# Nanobody swaps against a DUF2007 domain-containing protein

The target was a DUF2007 domain-containing protein from Bacteroidota.

Target sequence: MENDWKRIKIFTNAIEAEIVKQMLEENGIPAVVLNKQDSSYLFGKIELYVNENAIEIAERLIEEAEGDR

Starting nanobody, numbered sequentially along the chain: QVQLQESGGGLVQAGGSLRLSCAASGRTIRGYNMGWFRQAPGKEREFVAAIYSSNGNTYDADSVKGRFAISRDNAKNTVYLQMNSLKPEDTAVYYCAAILSDLPLRDADDVRYWGQGTQVTVSS

This is the structural model for those sequences.
């Protein structure tokens, strides 16, 4: 039923991506970080995924966290 | 949901100017990387310009560099594309685009939200 994972944000910093993932999980939203960066050259993307049914809630939480300050 | 609606397209003679607007609703665009893409008949949707959310830096496709300028007004929740020195090859449907990303918006496959498009036609 809800097997579709959707990418909602792209990061360049793996630590920031893990912090956001942890924040989402603390709010009850399962999240997955896919690190597609080549560690030798730091090229590529770090992608954050959530289930399709959680996109609106997740994006709101991310915007609120980033909009403070 | 972010909803994007373009306006300002139309018919213009070569050498002319147009200003496209992209009004966003549903959520503030303050945190989103915003951009413009275009699609000519029979071609793939291609990158035109983007504006980075965190520092306002802009990125332009080589084909429009020096002629087009993207800007944003977060208070009006609107993104603009100023198009000068228009050429017939600029004829296309122009789409507003948005994503949450630390990278500049350049790849159409990265886009999360698309507008409906506005037609720009440049005649000789």

All structures and binding outcomes here were computed predictions, not measurements.

## Step 1: R27→F/R30→W/D109→F

In the nanobody's CDR1, R27 formed salt bridges with the target's helical E59 and E63, and R30 grazed target G67. In CDR3, D109 made a backbone hydrogen bond to target R7. As a result of the three aromatic swaps, predicted affinity was lost, and the starting design remained the baseline. The variant could not be placed reliably. Removing a positive charge beside glutamates was a plausible cost, though not separable from the other changes.

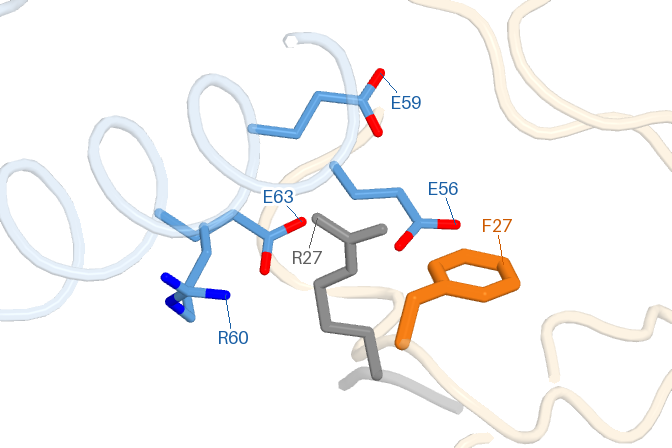
R27→F laid onto the earlier pose near target E56, E59, R60 and E63, with the old side chain gray, the new one orange and target residues blue. Each close-up shows one of several predicted models, with close polar atoms joined by dashes; the text counts only contacts that most of the models share.

## Step 2: R30→S/G31→H/L103→I

Beside the lightly engaged R30, G31 had no steady contact, while CDR3's L103 lay against target I10, T12 and K45. The substitutions enhanced predicted affinity, and all three entered the baseline.

H31 packed against target E63, E66 and R69 and hydrogen-bonded to E66 and the G67 backbone. S30 skimmed target R69, and I103 kept I10 and K45. The histidine was the likeliest contributor, putting a polar ring against an acidic helix where there had been no side chain, but it was not tested alone.

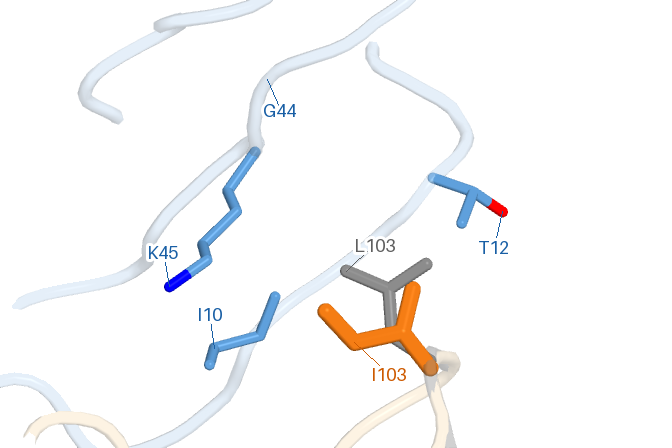
L103→I with target I10, T12, G44 and K45.

## Step 3: H31→F/S54→F/D110→R

H31 held those new hydrogen bonds, and CDR2's S54 brushed target R69. CDR3's D110 paired with target R7 and K45 and rested on I10. Judged against the baseline, the variant's predicted hold was far looser, and it was dropped. No dependable pose emerged. Phenylalanine could not supply histidine's side-chain hydrogen bonds, and R110 would have faced positive charges, so either might have been responsible.

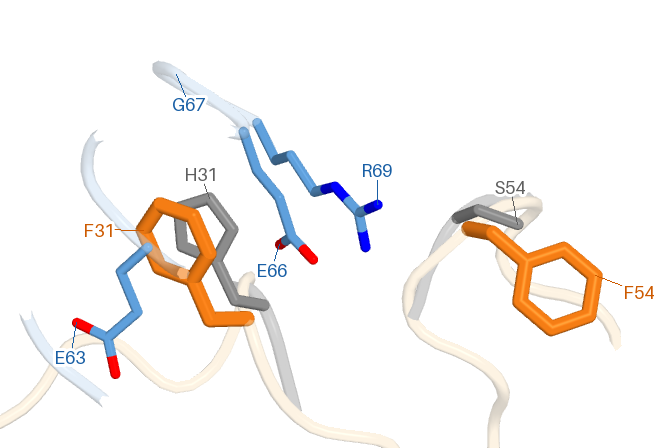
H31→F and S54→F laid onto the earlier pose near target E63, E66, G67 and R69.

## Step 4: L100→H

CDR3's L100 packed against target K9 and E59, and its backbone hydrogen-bonded to that of I10, on a target strand. This single swap cost a great deal of predicted affinity, so leucine stayed. The model found no convincing complex. In this background, a polar ring may have disturbed the packing that supported the backbone pairing.

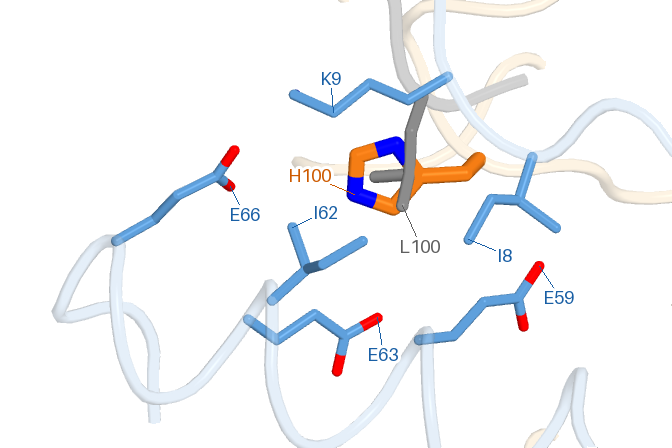
L100→H with target I8, K9, E59, I62, E63 and E66.

## Step 5: R27→I/S30→D/I99→S

R27 bridged to target E59 and E63, though it also sat near the like-charged R60. S30 grazed target R69, and CDR3's I99 packed on target I10. The substitutions sharply reduced predicted affinity and were discarded. The binding mode became uncertain. Possible causes were the lost salt bridges, an extra acid near an acidic helix, and less hydrophobic cover for I10.

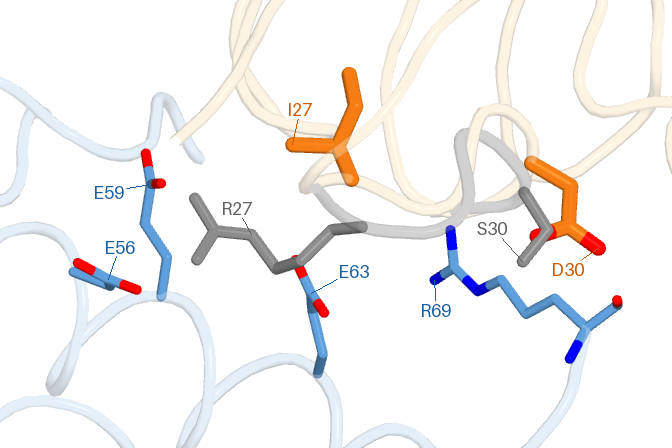
R27→I and S30→D laid onto the earlier pose near target E56, E59, E63 and R69.

## Step 6: R112→L

CDR3's R112 made only glancing contact with target R7, I55 and E59. With leucine there, the modelled hold was looser than the baseline's, and the swap was not kept.

L112 packed on target I8, and D110 gained a backbone hydrogen bond to target R7. However, R27 lost its salt bridge to target E59 and its packing on E63, and the nanobody's Y32 lost its hydrogen bond to E63. The gains on the strand apparently did not repay the losses on the helix.

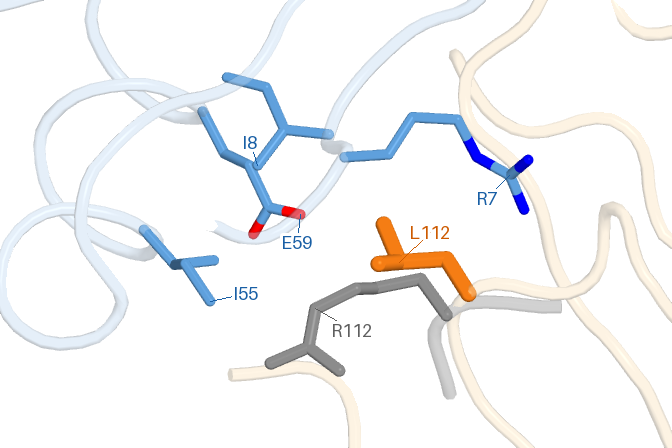
R112→L with target R7, I8, I55 and E59.

## Step 7: I99→L

I99 rested on target I10. Predicted affinity was neither gained nor lost as a result of the swap, and the baseline kept isoleucine. L99 packed on the same residue, and D110 picked up a backbone hydrogen bond to target R7. Either aliphatic isomer seemed able to cover this hydrophobic spot.

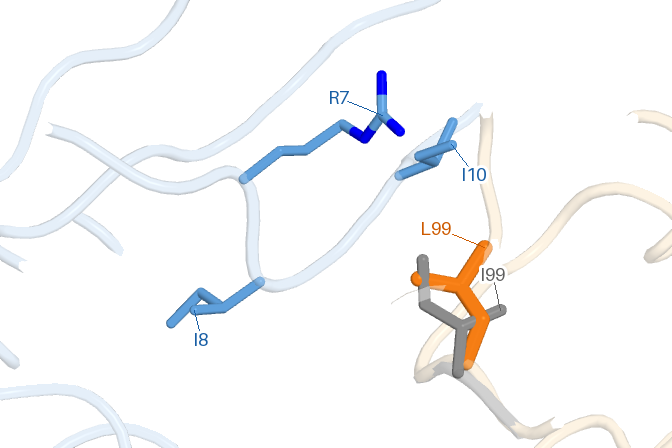
I99→L with target R7, I8 and I10.

## Step 8: S30→R/Y32→D/S101→N

CDR1's Y32 hydrogen-bonded to target E59 and E63, while S30 lightly touched target R69 and CDR3's S101 skimmed target K9 and I10. The substitutions greatly reduced predicted affinity and were rejected. No pose could be trusted. I would suspect D32 first, since it replaced a hydrogen-bond donor with a negative charge facing glutamates, though the swaps were not separated.

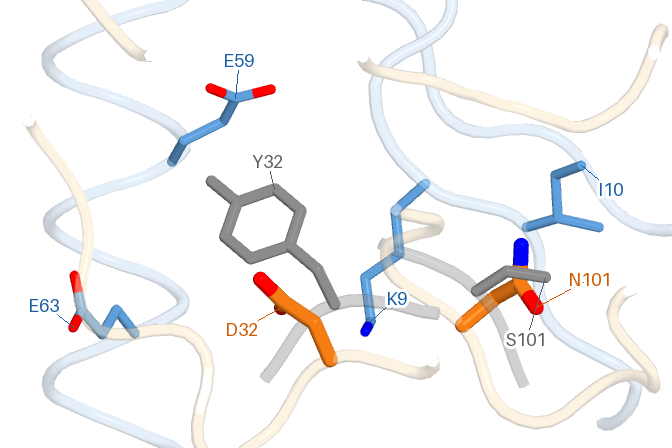
S101→N and Y32→D with target K9, I10, E59 and E63.

## Step 9: N55→D

CDR2's N55 had no lasting contact with the target. Judged against the baseline, the variant's predicted hold was neither firmer nor looser, and asparagine was retained. D55 also stayed clear of the target, which probably explained why the added charge mattered so little.

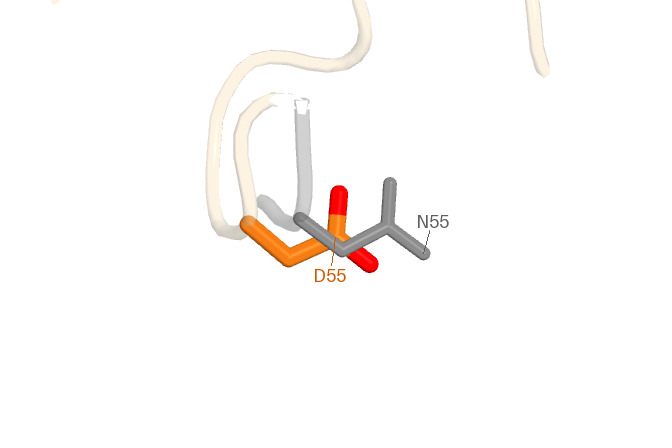
N55→D, with no target residue close enough to be drawn.

## Step 10: S30→Y/S101→V/R112→V

All three original residues touched the target only lightly: S30 at R69, S101 at K9 and I10, and R112 at R7, I55 and E59. As a result of the swaps, much predicted affinity was lost, and the baseline stood. There was no reliable pose, and such faint contacts did not explain the size of the drop. Branched valines might have altered CDR3's shape.

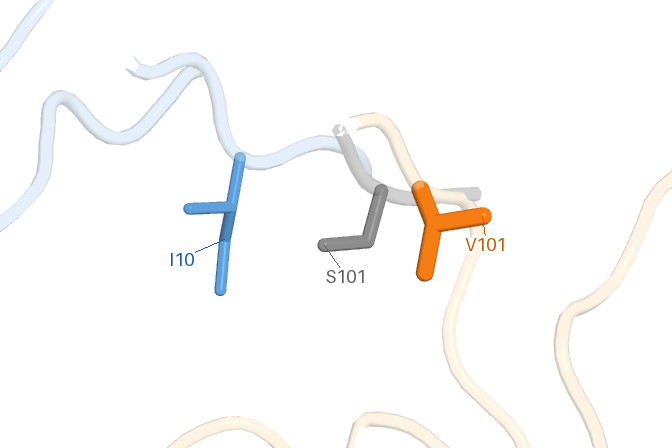
S101→V with target I10.

## Step 11: S54→Q/L100→H/D110→Q

S54 brushed target R69, L100 lay against target K9 and E59, and D110 formed salt bridges with target R7 and K45. The substitutions cut predicted affinity steeply, and none was kept. The placement was again unresolved. L100→H had done as much alone, so this said little about the glutamines beyond their not rescuing it.

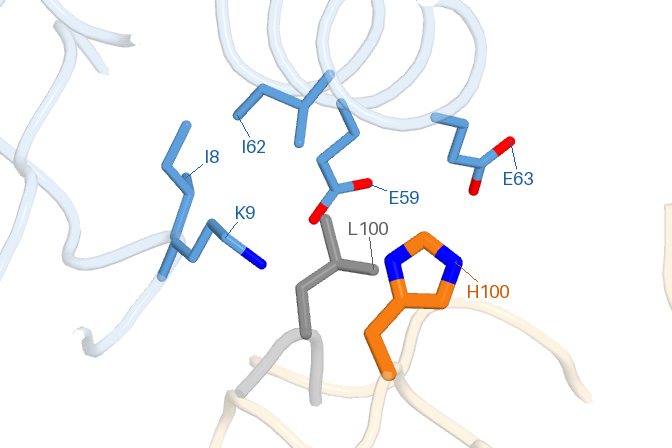
L100→H with target I8, K9, E59, I62 and E63.

## Step 12: L100→H/R106→T/R112→L

L100 packed on target K9 and E59, CDR3's R106 had no steady contact, and R112 grazed target R7, I55 and E59. The variant's predicted hold was firmer than the baseline's, and all three swaps were carried forward.

H100 kept the backbone pairing with target I10 and hydrogen-bonded to K9 and E66, linking the target's strand and helix. L112 packed on target R7 and I8, while T106 made no steady contact. Backbone bonding to I10 was lost at the nanobody's D102, but S101 gained a hydrogen bond to the I10 backbone. The framework's Q1 gained contacts with target I55 and E59, whereas R27 lost its E59 salt bridge and H31 its packing on E66.

L100→H and R112→L had each lowered predicted affinity alone, so the benefit depended on the combination. CDR3 may have settled differently along the strand, and an indirect role for T106 could not be excluded.

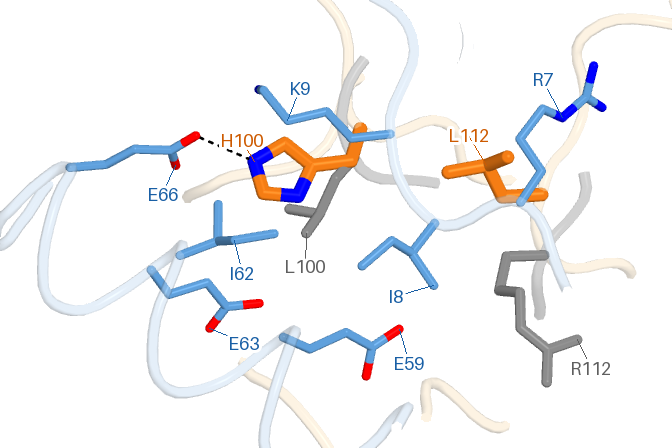
L100→H and R112→L with target R7, I8, K9, E59, I62, E63 and E66.

## Step 13: S30→R/Y32→T/V111→L

S30 now packed on target R69, Y32 hydrogen-bonded to target E63, and CDR3's V111 made a backbone hydrogen bond to target R7. Predicted affinity fell heavily as a result of the swaps, which were set aside. The model gave no secure pose. Threonine was probably too short to stand in for tyrosine, and R30 might have repelled R69, although the starting design had accommodated arginine there.

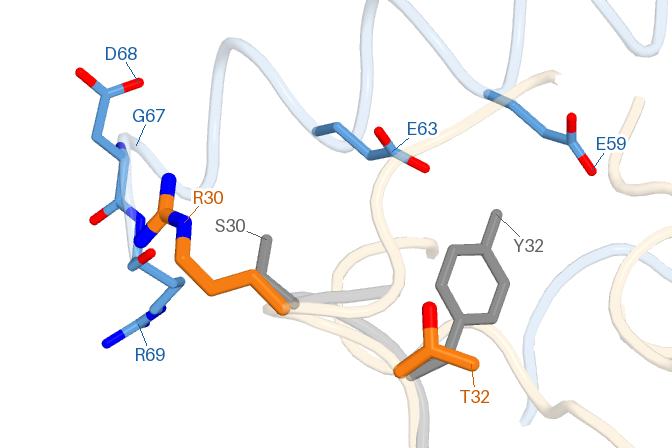
Y32→T and S30→R laid onto the earlier pose near target E59, E63, G67, D68 and R69.

## Step 14: Y32→N/I99→W/H100→I

Y32 bonded to target E63, I99 covered target I10, and H100 linked target K9 and E66. The substitutions markedly reduced predicted affinity, leaving the baseline unchanged. No credible complex formed in the model. Isoleucine could not make H100's side-chain hydrogen bonds, asparagine lacked tyrosine's reach, and tryptophan may have crowded I10.

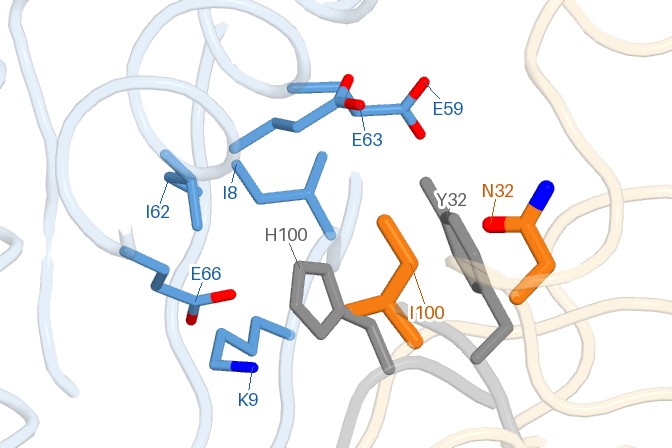
H100→I and Y32→N with target I8, K9, E59, I62, E63 and E66.

## Step 15: H31→N/H100→Q/I103→L

Both histidines hydrogen-bonded to target E66, while I103 only skimmed target I10, T12 and K45. Against the baseline, the modelled hold was far looser, and the variant was abandoned. Its pose was indeterminate. Since amides can also hydrogen-bond, the rings' shape and packing may have mattered, though the histidines were not tested separately from each other or from I103→L.

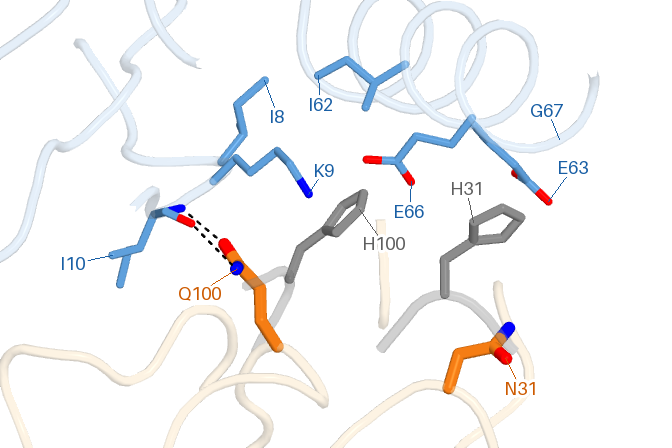
H100→Q and H31→N with target I8, K9, I10, I62, E63, E66 and G67.

## Step 16: S30→A/H31→Q/S101→K

S30 packed on target R69, H31 bonded to target E66 and G67, and S101 bonded to the target's I10 backbone. The swaps brought a large loss of predicted affinity and were not adopted. The variant had no well-defined placement. Losing the H31 ring was one candidate cause; another was a long, positive lysine where serine had fitted close to the strand near K9.

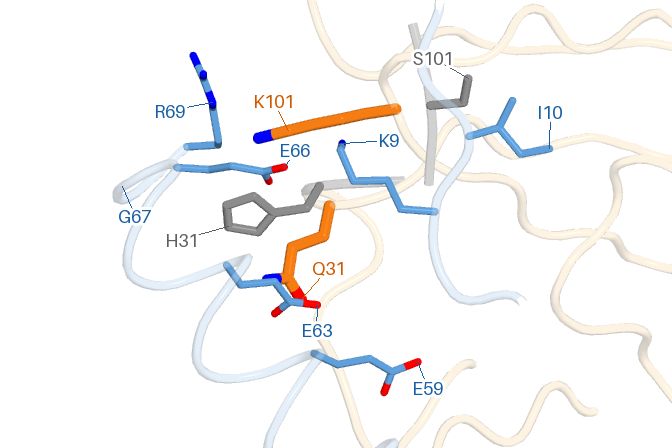
H31→Q and S101→K laid onto the earlier pose near target K9, I10, E59, E63, E66, G67 and R69.

## Step 17: I99→L

I99 still packed on target I10, now with H100 as its neighbour. The substitution enhanced predicted affinity and joined the baseline. L99 kept the I10 contact and Y32 lost its hydrogen bond to target E63, so the contacts did not explain the gain. The same swap had been neutral in step 7, suggesting that leucine suited the revised CDR3 better.

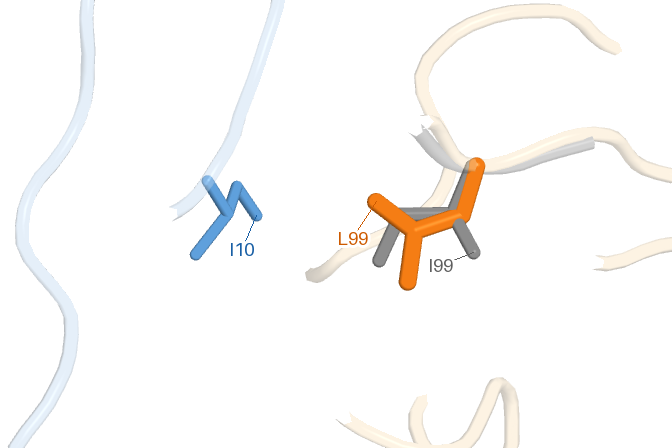
I99→L with target I10.

## Step 18: V111→Q

V111 hydrogen-bonded to target R7 through its backbone. Judged against the baseline, the variant's predicted hold was much looser, so valine stayed. No reliable pose remained. Glutamine could in principle make the same backbone bond, so valine's side chain may have been holding the loop in position.

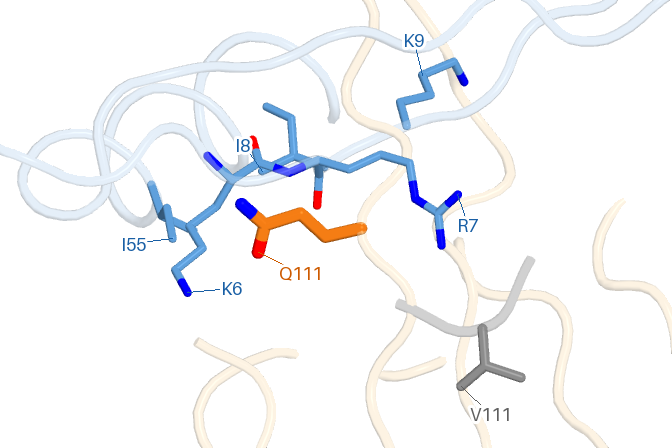
V111→Q laid onto the earlier pose near target K6, R7, I8, K9 and I55.

## Step 19: D110→R

D110 packed on target I10 and K45 and formed a salt bridge with K45. As a result of this charge reversal, predicted affinity dropped sharply, and aspartate was kept. The model could not settle on a pose. Arginine probably turned attraction into repulsion near target K45 and R7, and this swap alone could have accounted for step 3.

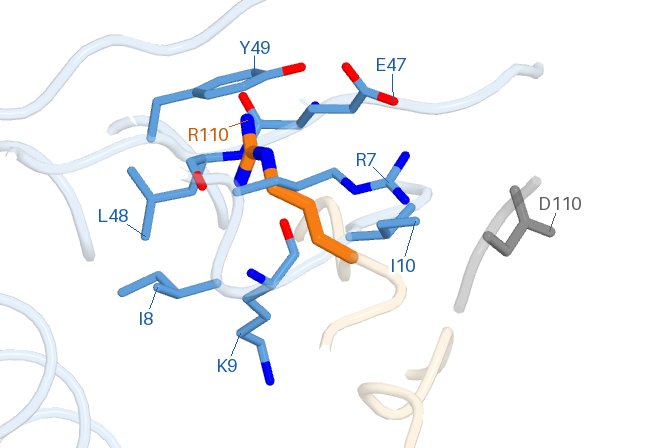
D110→R laid onto the earlier pose near target R7, I8, K9, I10, E47, L48 and Y49.

## The final design

The best design came from step 17 and carried R30→S/G31→H/I99→L/L100→H/L103→I/R106→T/R112→L. Its predicted binding was far better than the starting nanobody's, and its interface was modelled with confidence.

Final sequence: QVQLQESGGGLVQAGGSLRLSCAASGRTISHYNMGWFRQAPGKEREFVAAIYSSNGNTYDADSVKGRFAISRDNAKNTVYLQMNSLKPEDTAVYYCAALHSDIPLTDADDVLYWGQGTQVTVSS

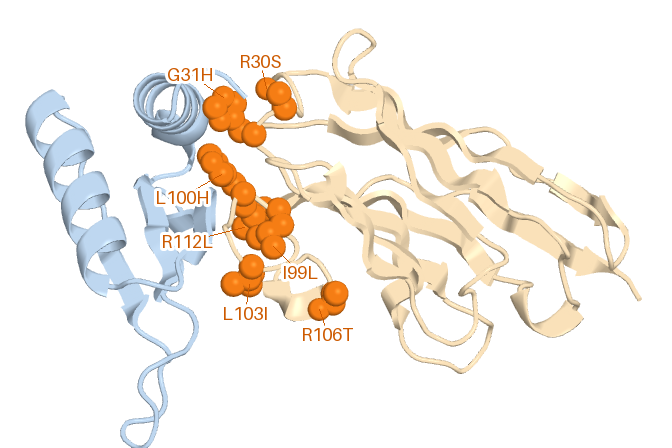
The whole final complex, with the target pale blue, the nanobody pale orange and the side chains that differ from the start as orange spheres.

## What this target wants from a binder

Along the target's R7 to I10 strand, the predictions favored backbone hydrogen bonding backed by compact side chains. The nanobody's L99, S101 and I103 surrounded I10, H100 paired with its backbone, and D109 and V111 bonded to R7 through their own backbones. Beside that strand, target K45 called for negative charge, supplied by D110 and D107.

On the target's acidic helix, the predictions favored positive charge and polar rings: R27 at E63, Y32 and Y113 at E59, and H31 and H100 at E66. Every variant that replaced R27, H31 or Y32 had weaker predicted binding, although each also carried other swaps. H100 and L112, the latter packing on target I8, were favored only together and alongside T106.

The clearest things to avoid, according to the predictions, were arginine at nanobody position 110, glutamine at 111, and introducing either H100 or L112 on its own.